Q: The target is malonic semialdehyde reductase from Streptomyces aurantiogriseus, possibly just one domain of it: MLFVRTREGKERLVRHLDEGNRAKTLSAPAVAILAYDVDFHEQMPTVFPARGEMLRAAFADQTEKRESLAVYNSALQTGVFLLAVRAAGLAAGPMAGFDRAGVDGEFFSGTSWRSHLVVNIGHPGADPWFPRLPRVPVEDAIAYA

The starting design is a 63-residue minibinder: SVEELAKDVGSDKGLRVLAKAFLSDPMEFFGDLAAAPSDEDVRERARRFVQRLADEVEEEDAQ

Predicted structure:
């Protein structure tokens, strides 16, 4: 992950955000770019000493599987992160409306990192929320076995 | 402490605590919260999780 906390860093970031996300991102005390590492298998010898070399080798040519697992794990880690921000007494503003190729080219060029979420971090305050958008009816979203 | 993190969002220590949360085991974290017997226990477990990470950051800085 990458933290963006300078005015210059935020100005570089907002060029790649959807227009509605720009002003609040410029005003946020800190911004996190949550990313996954498509080369996570290179850390396997470090985090699993007994089996790490075997695991790295097993994933080495599994590019699609690596990316799928990295995205899945990063989504779960994002859930922990958002709850931790709130548990610390801070407010989190997650945003998915951004150009991923633009953000990756700006901040992650030459790395194996891929952005998947941008999160504004700040103090809790007044509630300038928009009304909730419509959702799929529950009966269309569930099945039973 | 958690209160100190809330006072200085942009601090290096505060951001390192949040990074440690991102690097944590999600199944362990969500498992602990899901096993909580009440809403009050859920909140307390989440707070203690963050406090534990803040303590780790303080220990690292004391080396």
């Amino acid at each position: 992950m990458l933290f963006v906390r300078t005015r210059e860093g935020k100005e570089r970031l907002v060029r790649h955000l959807d227009e509605g996300n720009r002003a609040k991102t410029l005003s946020a005390p800190a911004v996190a770019i949550l990313a996954y590492d498509v080369d996570f298998h290179e850390q396997m010898p470090t985090v699993f000493p007994a089996r790490g070399e075997m695991l790295r080798a097993a994933f080495a040519d599994q590019t699609e599987k690596r990316e799928s697992l990295a995205v899945y794990n990063s989504a779960l880690q994002t859930g922990v992160f958002l709850l931790a921000v709130r548990a610390a007494g801070l407010a989190a503003g997650p945003m998915a409306g951004f150009d991923r190729a633009g953000v990756d080219g700006e901040f992650f060029s030459g790395t194996s990192w891929r952005s998947h979420l941008v999160v504004n971090i700040g103090h809790p305050g007044a509630d300038p929320w928009f009304p909730r958008l419509p959702r799929v009816p529950v009966e269309d979203a569930i099945a039973y076995a | 402490s958690v209160e100190e993190l809330a006072k200085d969002v942009g601090s290096d220590k505060g951001l390192r605590v949040l990074a440690k949360a991102f690097l944590s085991d999600p199944m362990e974290f969500f498992g602990d919260l899901a096993a909580a017997p009440s809403d009050e226990d859920v909140r307390e477990r989440a707070r203690r999780f963050v406090q534990r990470l803040a303590d780790e950051v303080e220990e690292e800085d004391a080396q």

Where does it sit?

A: Along a largely hydrophobic target helix, from L76 to A88, and against nearby strands and loops bearing F3, R5, P29 and I121. All structures and outcomes here are computed rather than measured, so real binding may differ.

Q: What does L15I/F29Y do to the binder?

A: Predicted affinity falls. I15 still meets target F3 and R5, and Y29 still meets V80 and L83. Nearby, binder L18 trades target I121 for F3, and binder A19 leaves F3, suggesting that helix 2 sits less well.

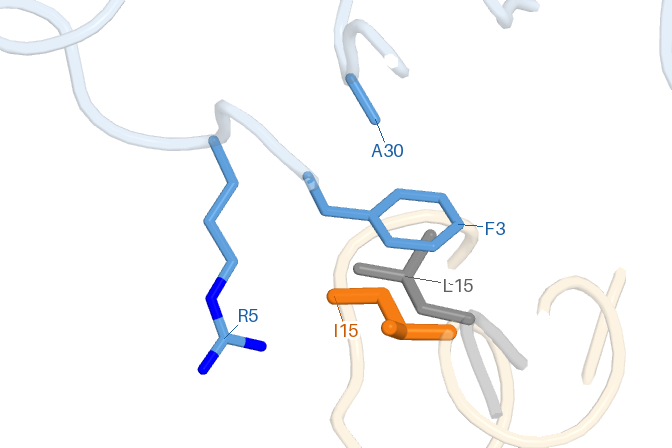
L15I beside target F3, R5 and A30, with the old side chain gray, the new one orange and target residues blue. These views use one predicted model apiece and draw its polar contacts as dashes; the discussion ignores those that don't recur across predictions.

Q: And A6V/L15K/A46E?

A: The modelled interaction gets weaker. K15 puts a positive charge beside target R5, and binder D12 loses its salt bridge to that arginine. V6 touches target A88 but drops a backbone hydrogen bond to H123. A new salt bridge from E46 to target R86 apparently cannot compensate.

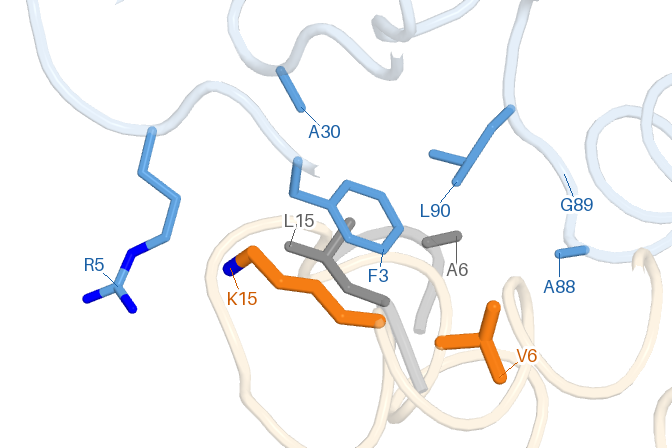
L15K and A6V near target F3, R5, A88 and L90.

Q: What about G10Q/L23Q/E28K?

A: Predicted affinity rises, and this mutant becomes the working design, on which further edits build. Loop residue Q10 keeps glycine's backbone hydrogen bond to target R5, while also resting on P29 and bonding to its backbone. Position 23 still only grazes the target and 28 makes no lasting contact, so Q10 is the likeliest contributor, though it is not isolated.

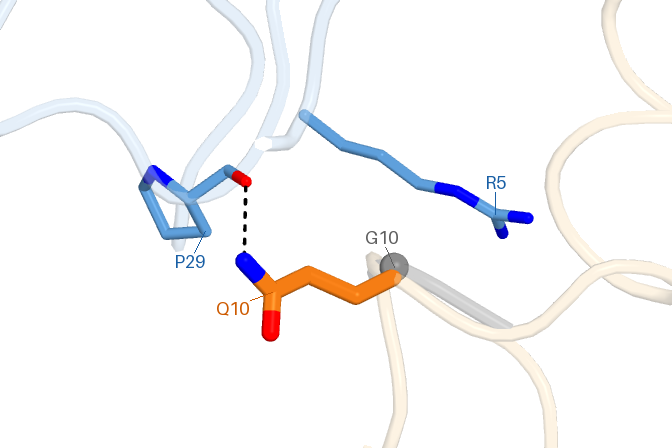
G10Q beside target R5 and P29.

Q: How does L18V/F22Y fare?

A: The modelled interaction weakens. Y22 gains hydrogen bonds to target S74, H116 and the A35 backbone, but loses the backbone bond to Q77. Also in helix 2, the shorter V18 touches target F3 instead of I121. Poorer packing may outweigh the new bonds.

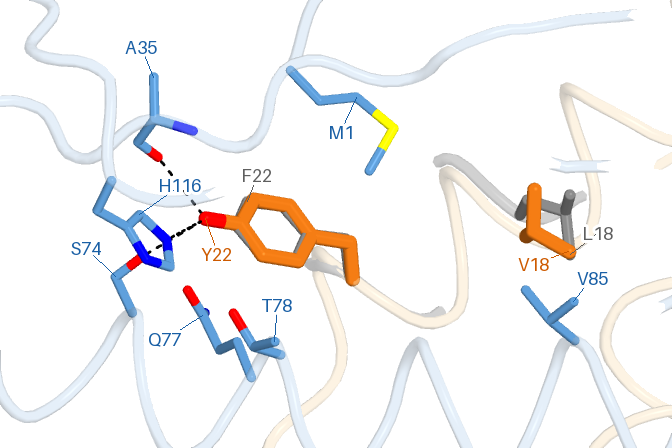
F22Y and L18V among target A35, S74, Q77, V85 and H116.

Q: What happens with L15F/F22K/Q23L?

A: Predicted affinity falls sharply. K22 hydrogen-bonds to target S74, but replaces a ring with a charge among M1, L34 and F81, which is probably costly. The bulkier F15 reaches target A30 as binder A19 loses target F3. L23 has no stable contact.

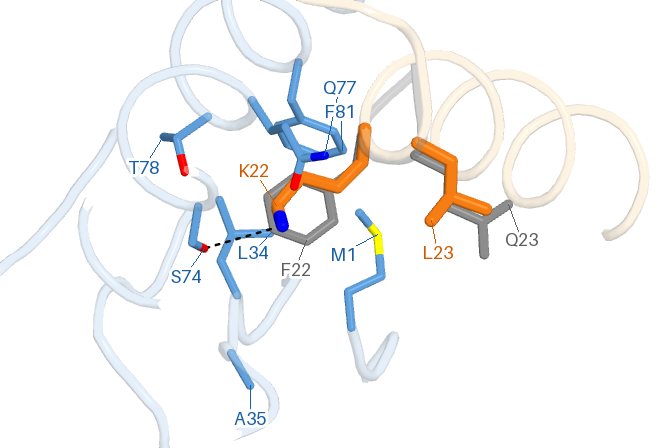
F22K and Q23L with target M1, L34, S74 and F81.

Q: And V9A/L33Q?

A: The modelled interaction gets much weaker, and the binder cannot be placed reliably. V9 had nestled against target P29, L90 and I121, while L33 only brushed target L83. Alanine may underfill that patch, and glutamine may disturb the binder's own core.

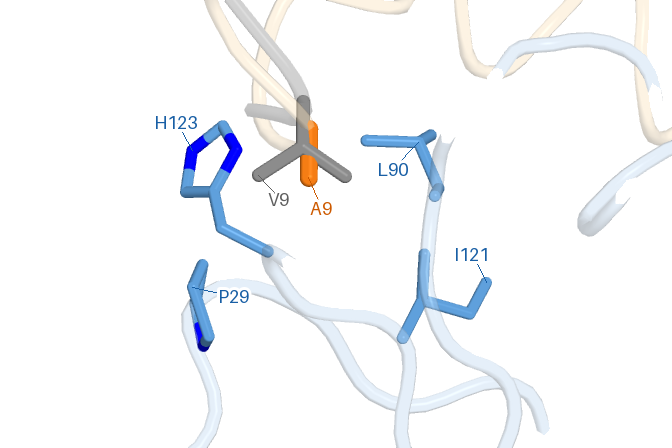
V9A near target P29, L90, I121 and H123.

Q: What comes of V9I/L15E/F22M?

A: Predicted affinity drops, even though I9 adds target A30 and E15 forms a salt bridge with target R5. M22 keeps phenylalanine's neighbours but loses the backbone bond to target Q77. A flexible chain may fill that pocket less well than a ring.

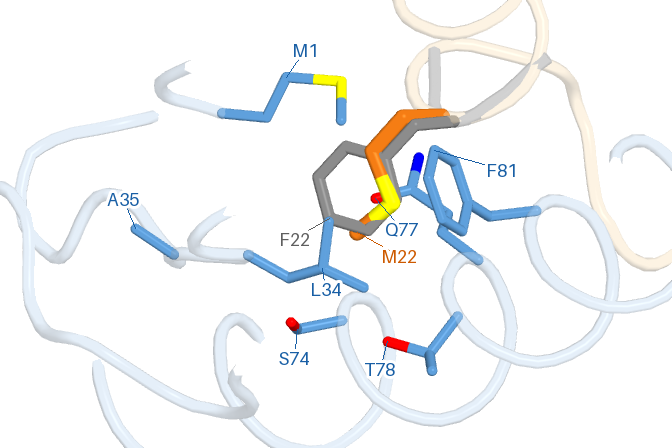
F22M among target M1, L34, Q77 and F81.

Q: How about L5G/S24A/L33K?

A: There is a large fall in predicted affinity, with no dependable binding position. L5 had leaned on target A88, while S24 and L33 only skimmed the target. Glycine could loosen helix 1 and lysine could upset the fold, but no new contacts are available to check this.

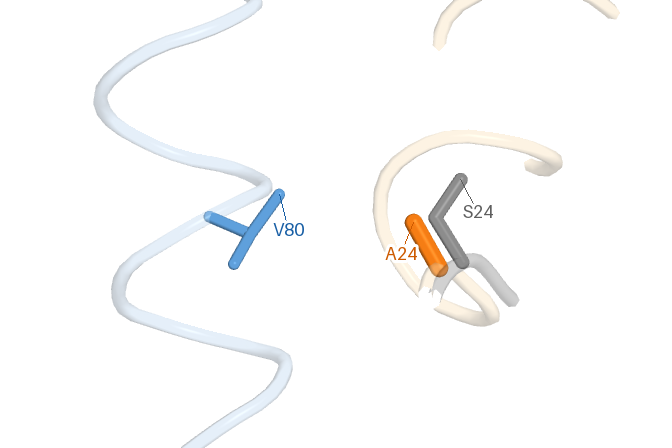
S24A beside target V80.

Q: What does S11Q/D12Y/P26W do?

A: Predicted affinity is about unchanged, so the working design stays. Q11 and Y12 make no lasting contact, and the salt bridge to target R5 disappears. In helix 3, W26 keeps target L76, exchanges Q77 for Y72 and hydrogen-bonds to N73. Gains and losses may cancel.

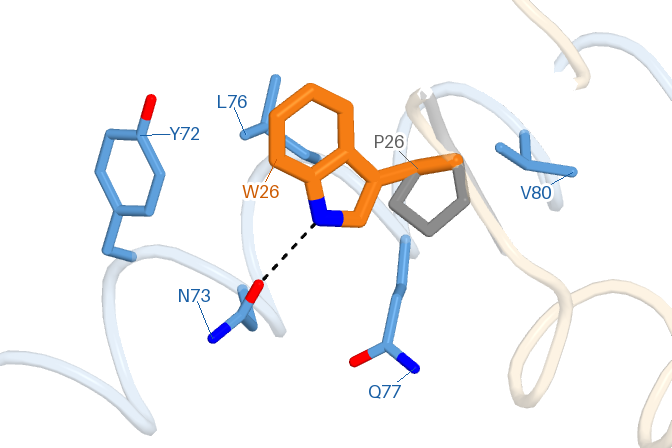
P26W with target Y72, N73, L76 and Q77.

Q: And Q10R/L18D?

A: The modelled interaction weakens greatly, leaving the binder's placement uncertain. L18 had covered target F81, V85 and I121, a hydrophobic patch where aspartate would probably be expensive to bury. R10 might also be repelled by target R5.

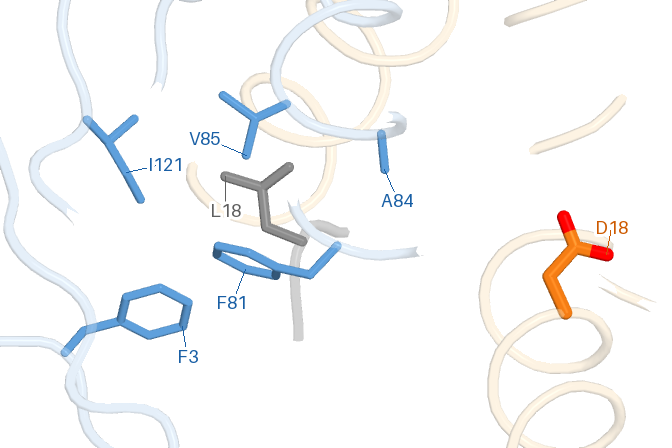
L18D, overlaid on the working design's pose, near target F81, V85 and I121.

Q: What about L15E/A21V?

A: Predicted affinity falls. E15 pairs with target R5, and V21 fits more closely than alanine against target V80, F81 and A84. However, binder L5, V9 and L18 lose target A88, P29 and V85 respectively, so the local gains may cost the wider fit.

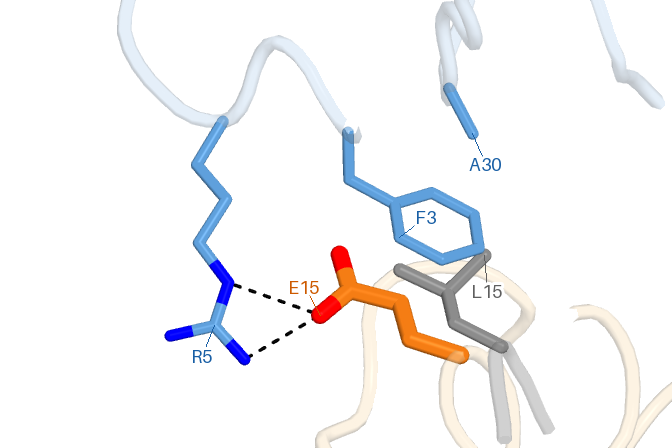
L15E beside target F3, R5 and A30.

Q: How does F22L/Q23R/S24Y turn out?

A: The modelled interaction is far weaker. L22 loses contact with target T78 and the backbone bond to Q77, while R23 and Y24 find no steady partner. This suggests that the pocket needs more than a smaller hydrophobic side chain offers.

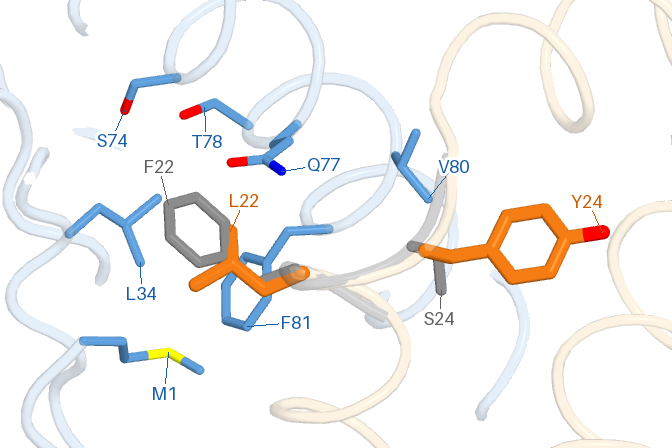
F22L and S24Y with target Q77, T78, V80 and F81.

Q: And V9L/G14I?

A: Predicted affinity rises sharply, making this the working design. L9 keeps target P29, L90 and I121 and adds G122 and H123. I14 lightly touches target A88 and L90, where glycine had no stable contact, and binder A6 gains target L90. Replacing glycine may also steady helix 2, but the two edits' effects cannot be separated.

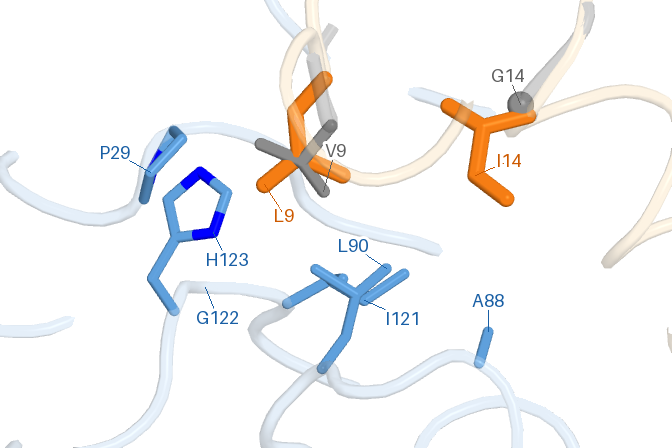
V9L and G14I near target P29, A88, L90, G122 and H123.

Q: What happens with L9V/F22Y/F30Y?

A: The modelled interaction gets stronger, and all three edits are carried forward. V9 now holds the same contacts as leucine. Y22 keeps the ring's packing and the backbone bond to target Q77, adding hydrogen bonds to H116 and the A35 backbone. Y30 adds packing on target L76 and bonds to the L76 and V80 backbones. Both hydroxyls seem to find partners, although F22Y was also in a losing mutant with L18V, so its value may depend on context.

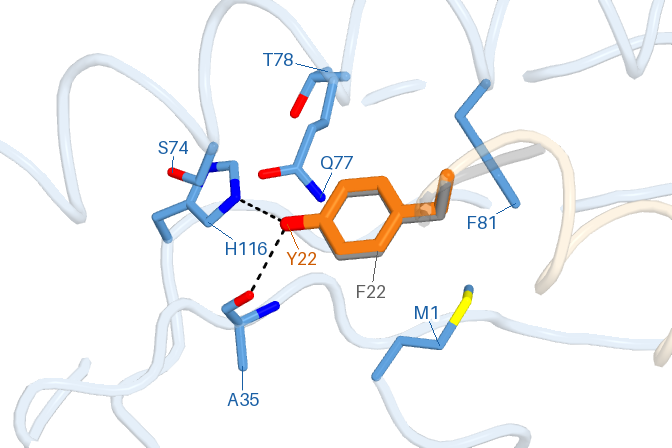
F22Y among target A35, Q77, F81 and H116.

Q: How about F29Y/Y30L/F49I?

A: Predicted affinity falls steeply. L30 loses tyrosine's hydrogen bonds and retains only target V80. Y29 lets go of target L83, and I49, in helix 4, no longer reaches target V80. The aromatic cover over the target helix appears to thin out.

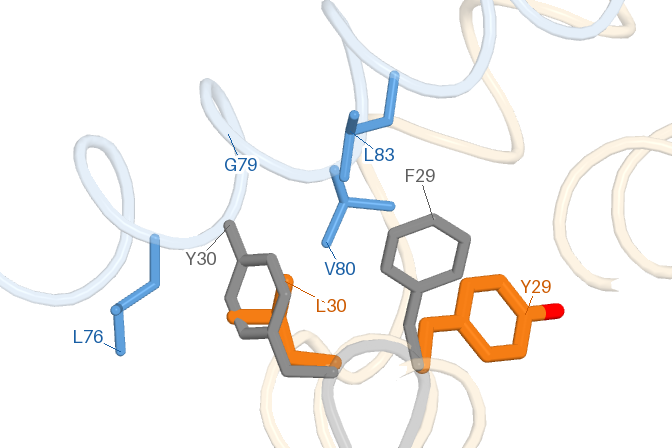
Y30L and F29Y against target L76, G79, V80 and L83.

Q: What does A6L/S11P do?

A: It makes the modelled interaction much weaker. Position 6 moves from target L90 to A88, and P11 loses serine's faint contact with target R5. Binder V9 leaves target P29 and I121, and binder K7 loses its backbone bond to target H123. Either added bulk or proline's rigidity could displace the loop.

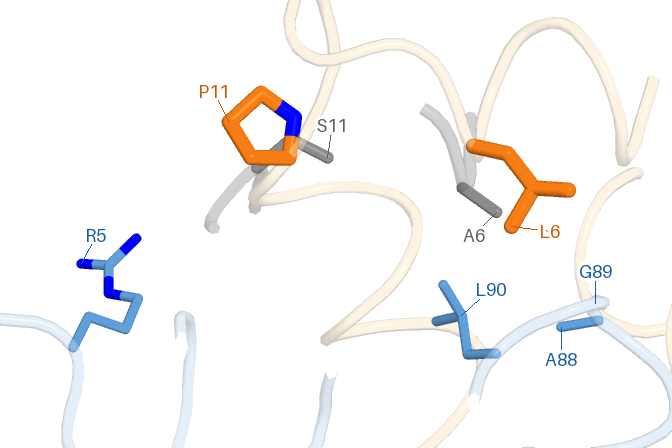
A6L and S11P near target R5, A88 and L90.

Q: And Q10G/P26G/Y30L?

A: Predicted affinity drops a long way. G10 keeps just a backbone bond to target R5, losing P29. G26 gives up nearly all of proline's packing on target L76, Q77 and V80, and L30 again lacks tyrosine's bonds. The glycines may also add unhelpful flexibility.

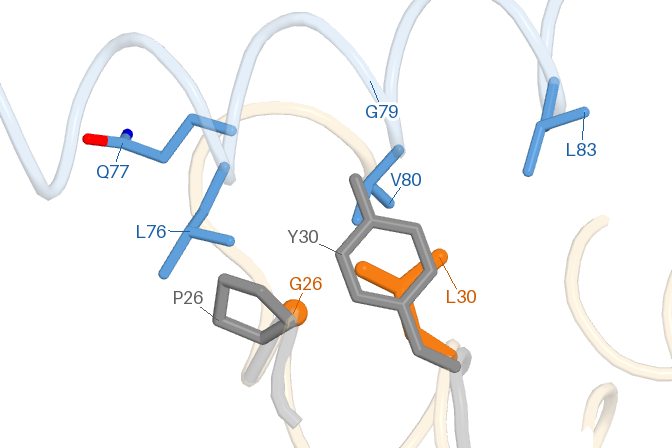
Y30L and P26G with target L76, Q77, G79 and V80.

Q: What about L15F/Y30L?

A: The modelled interaction weakens markedly. L30 only grazes target V80 and L83. F15 adds target R5 and A30, but binder L18 and A19 lose target I121 and F3 respectively, perhaps through crowding. Both edits may contribute.

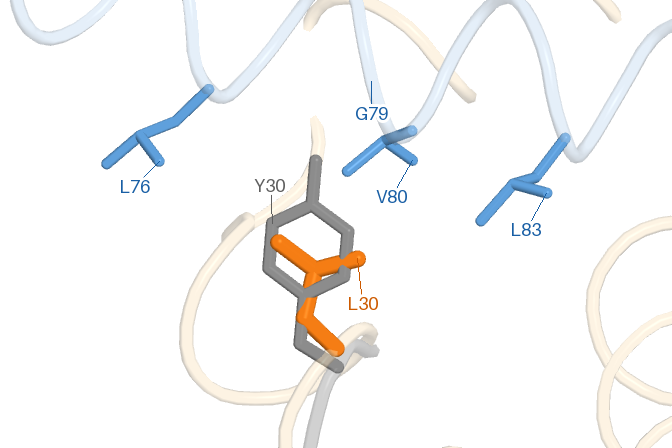
Y30L beside target L76, G79, V80 and L83.

Q: How does A6V/L15Q/A21M fare?

A: Predicted affinity falls heavily. V6 adds target A88 and a backbone bond to H123, Q15 stays on target F3, and M21 reaches target F81, A84 and V85. Yet binder K7 loses its bond to target H123, V9 leaves target I121, and Q10 loses a bond to target R5. A shifted loop is plausible, though the contacts do not clearly explain so large a fall.

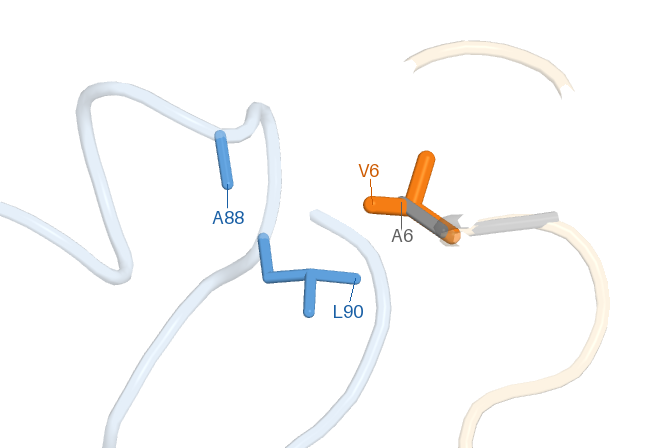
A6V near target A88 and L90.

Q: Which design comes out best overall?

A: The one carrying G10Q/G14I/F22Y/L23Q/E28K/F30Y relative to the start. Its predicted affinity is far higher, and its interface is confidently modelled: SVEELAKDVQSDKILRVLAKAYQSDPMKFYGDLAAAPSDEDVRERARRFVQRLADEVEEEDAQ

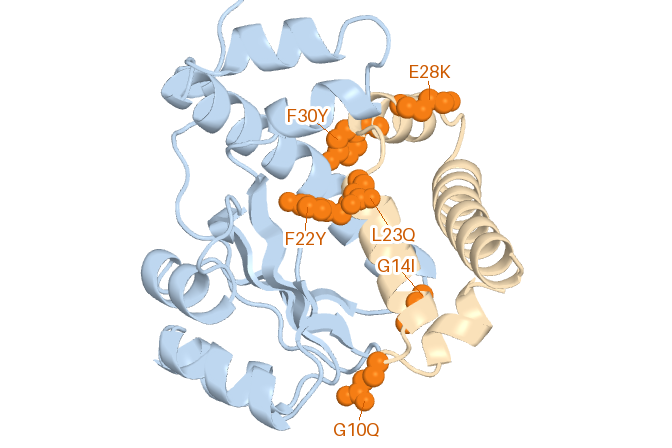
The final complex, with the target pale blue, the binder pale orange and side chains that differ from the start as orange spheres.

Q: So what does this target want from a binder?

A: The predictions favor hydrophobic cover over the target helix, supported by hydrogen bonds. On the binder, that means an aromatic ring at 22, leucine at 18, and Y30 with F29 and F49 around target V80. Tyrosines at 22 and 30 do well together, both reaching the target's backbone. Around the first loop, the predictions favor valine or leucine at 9, glutamine at 10 against target R5 and P29, and isoleucine at 14.

They disfavor charge at 18, non-aromatic residues at 22, leucine at 30, polar residues at 33, extra bulk at 6 or 21, and every replacement tried for L15. These edits all come in combinations, so each preference is an inference. Added contacts often fail to raise predicted affinity when the binder's first loop or helix 2 loses its own.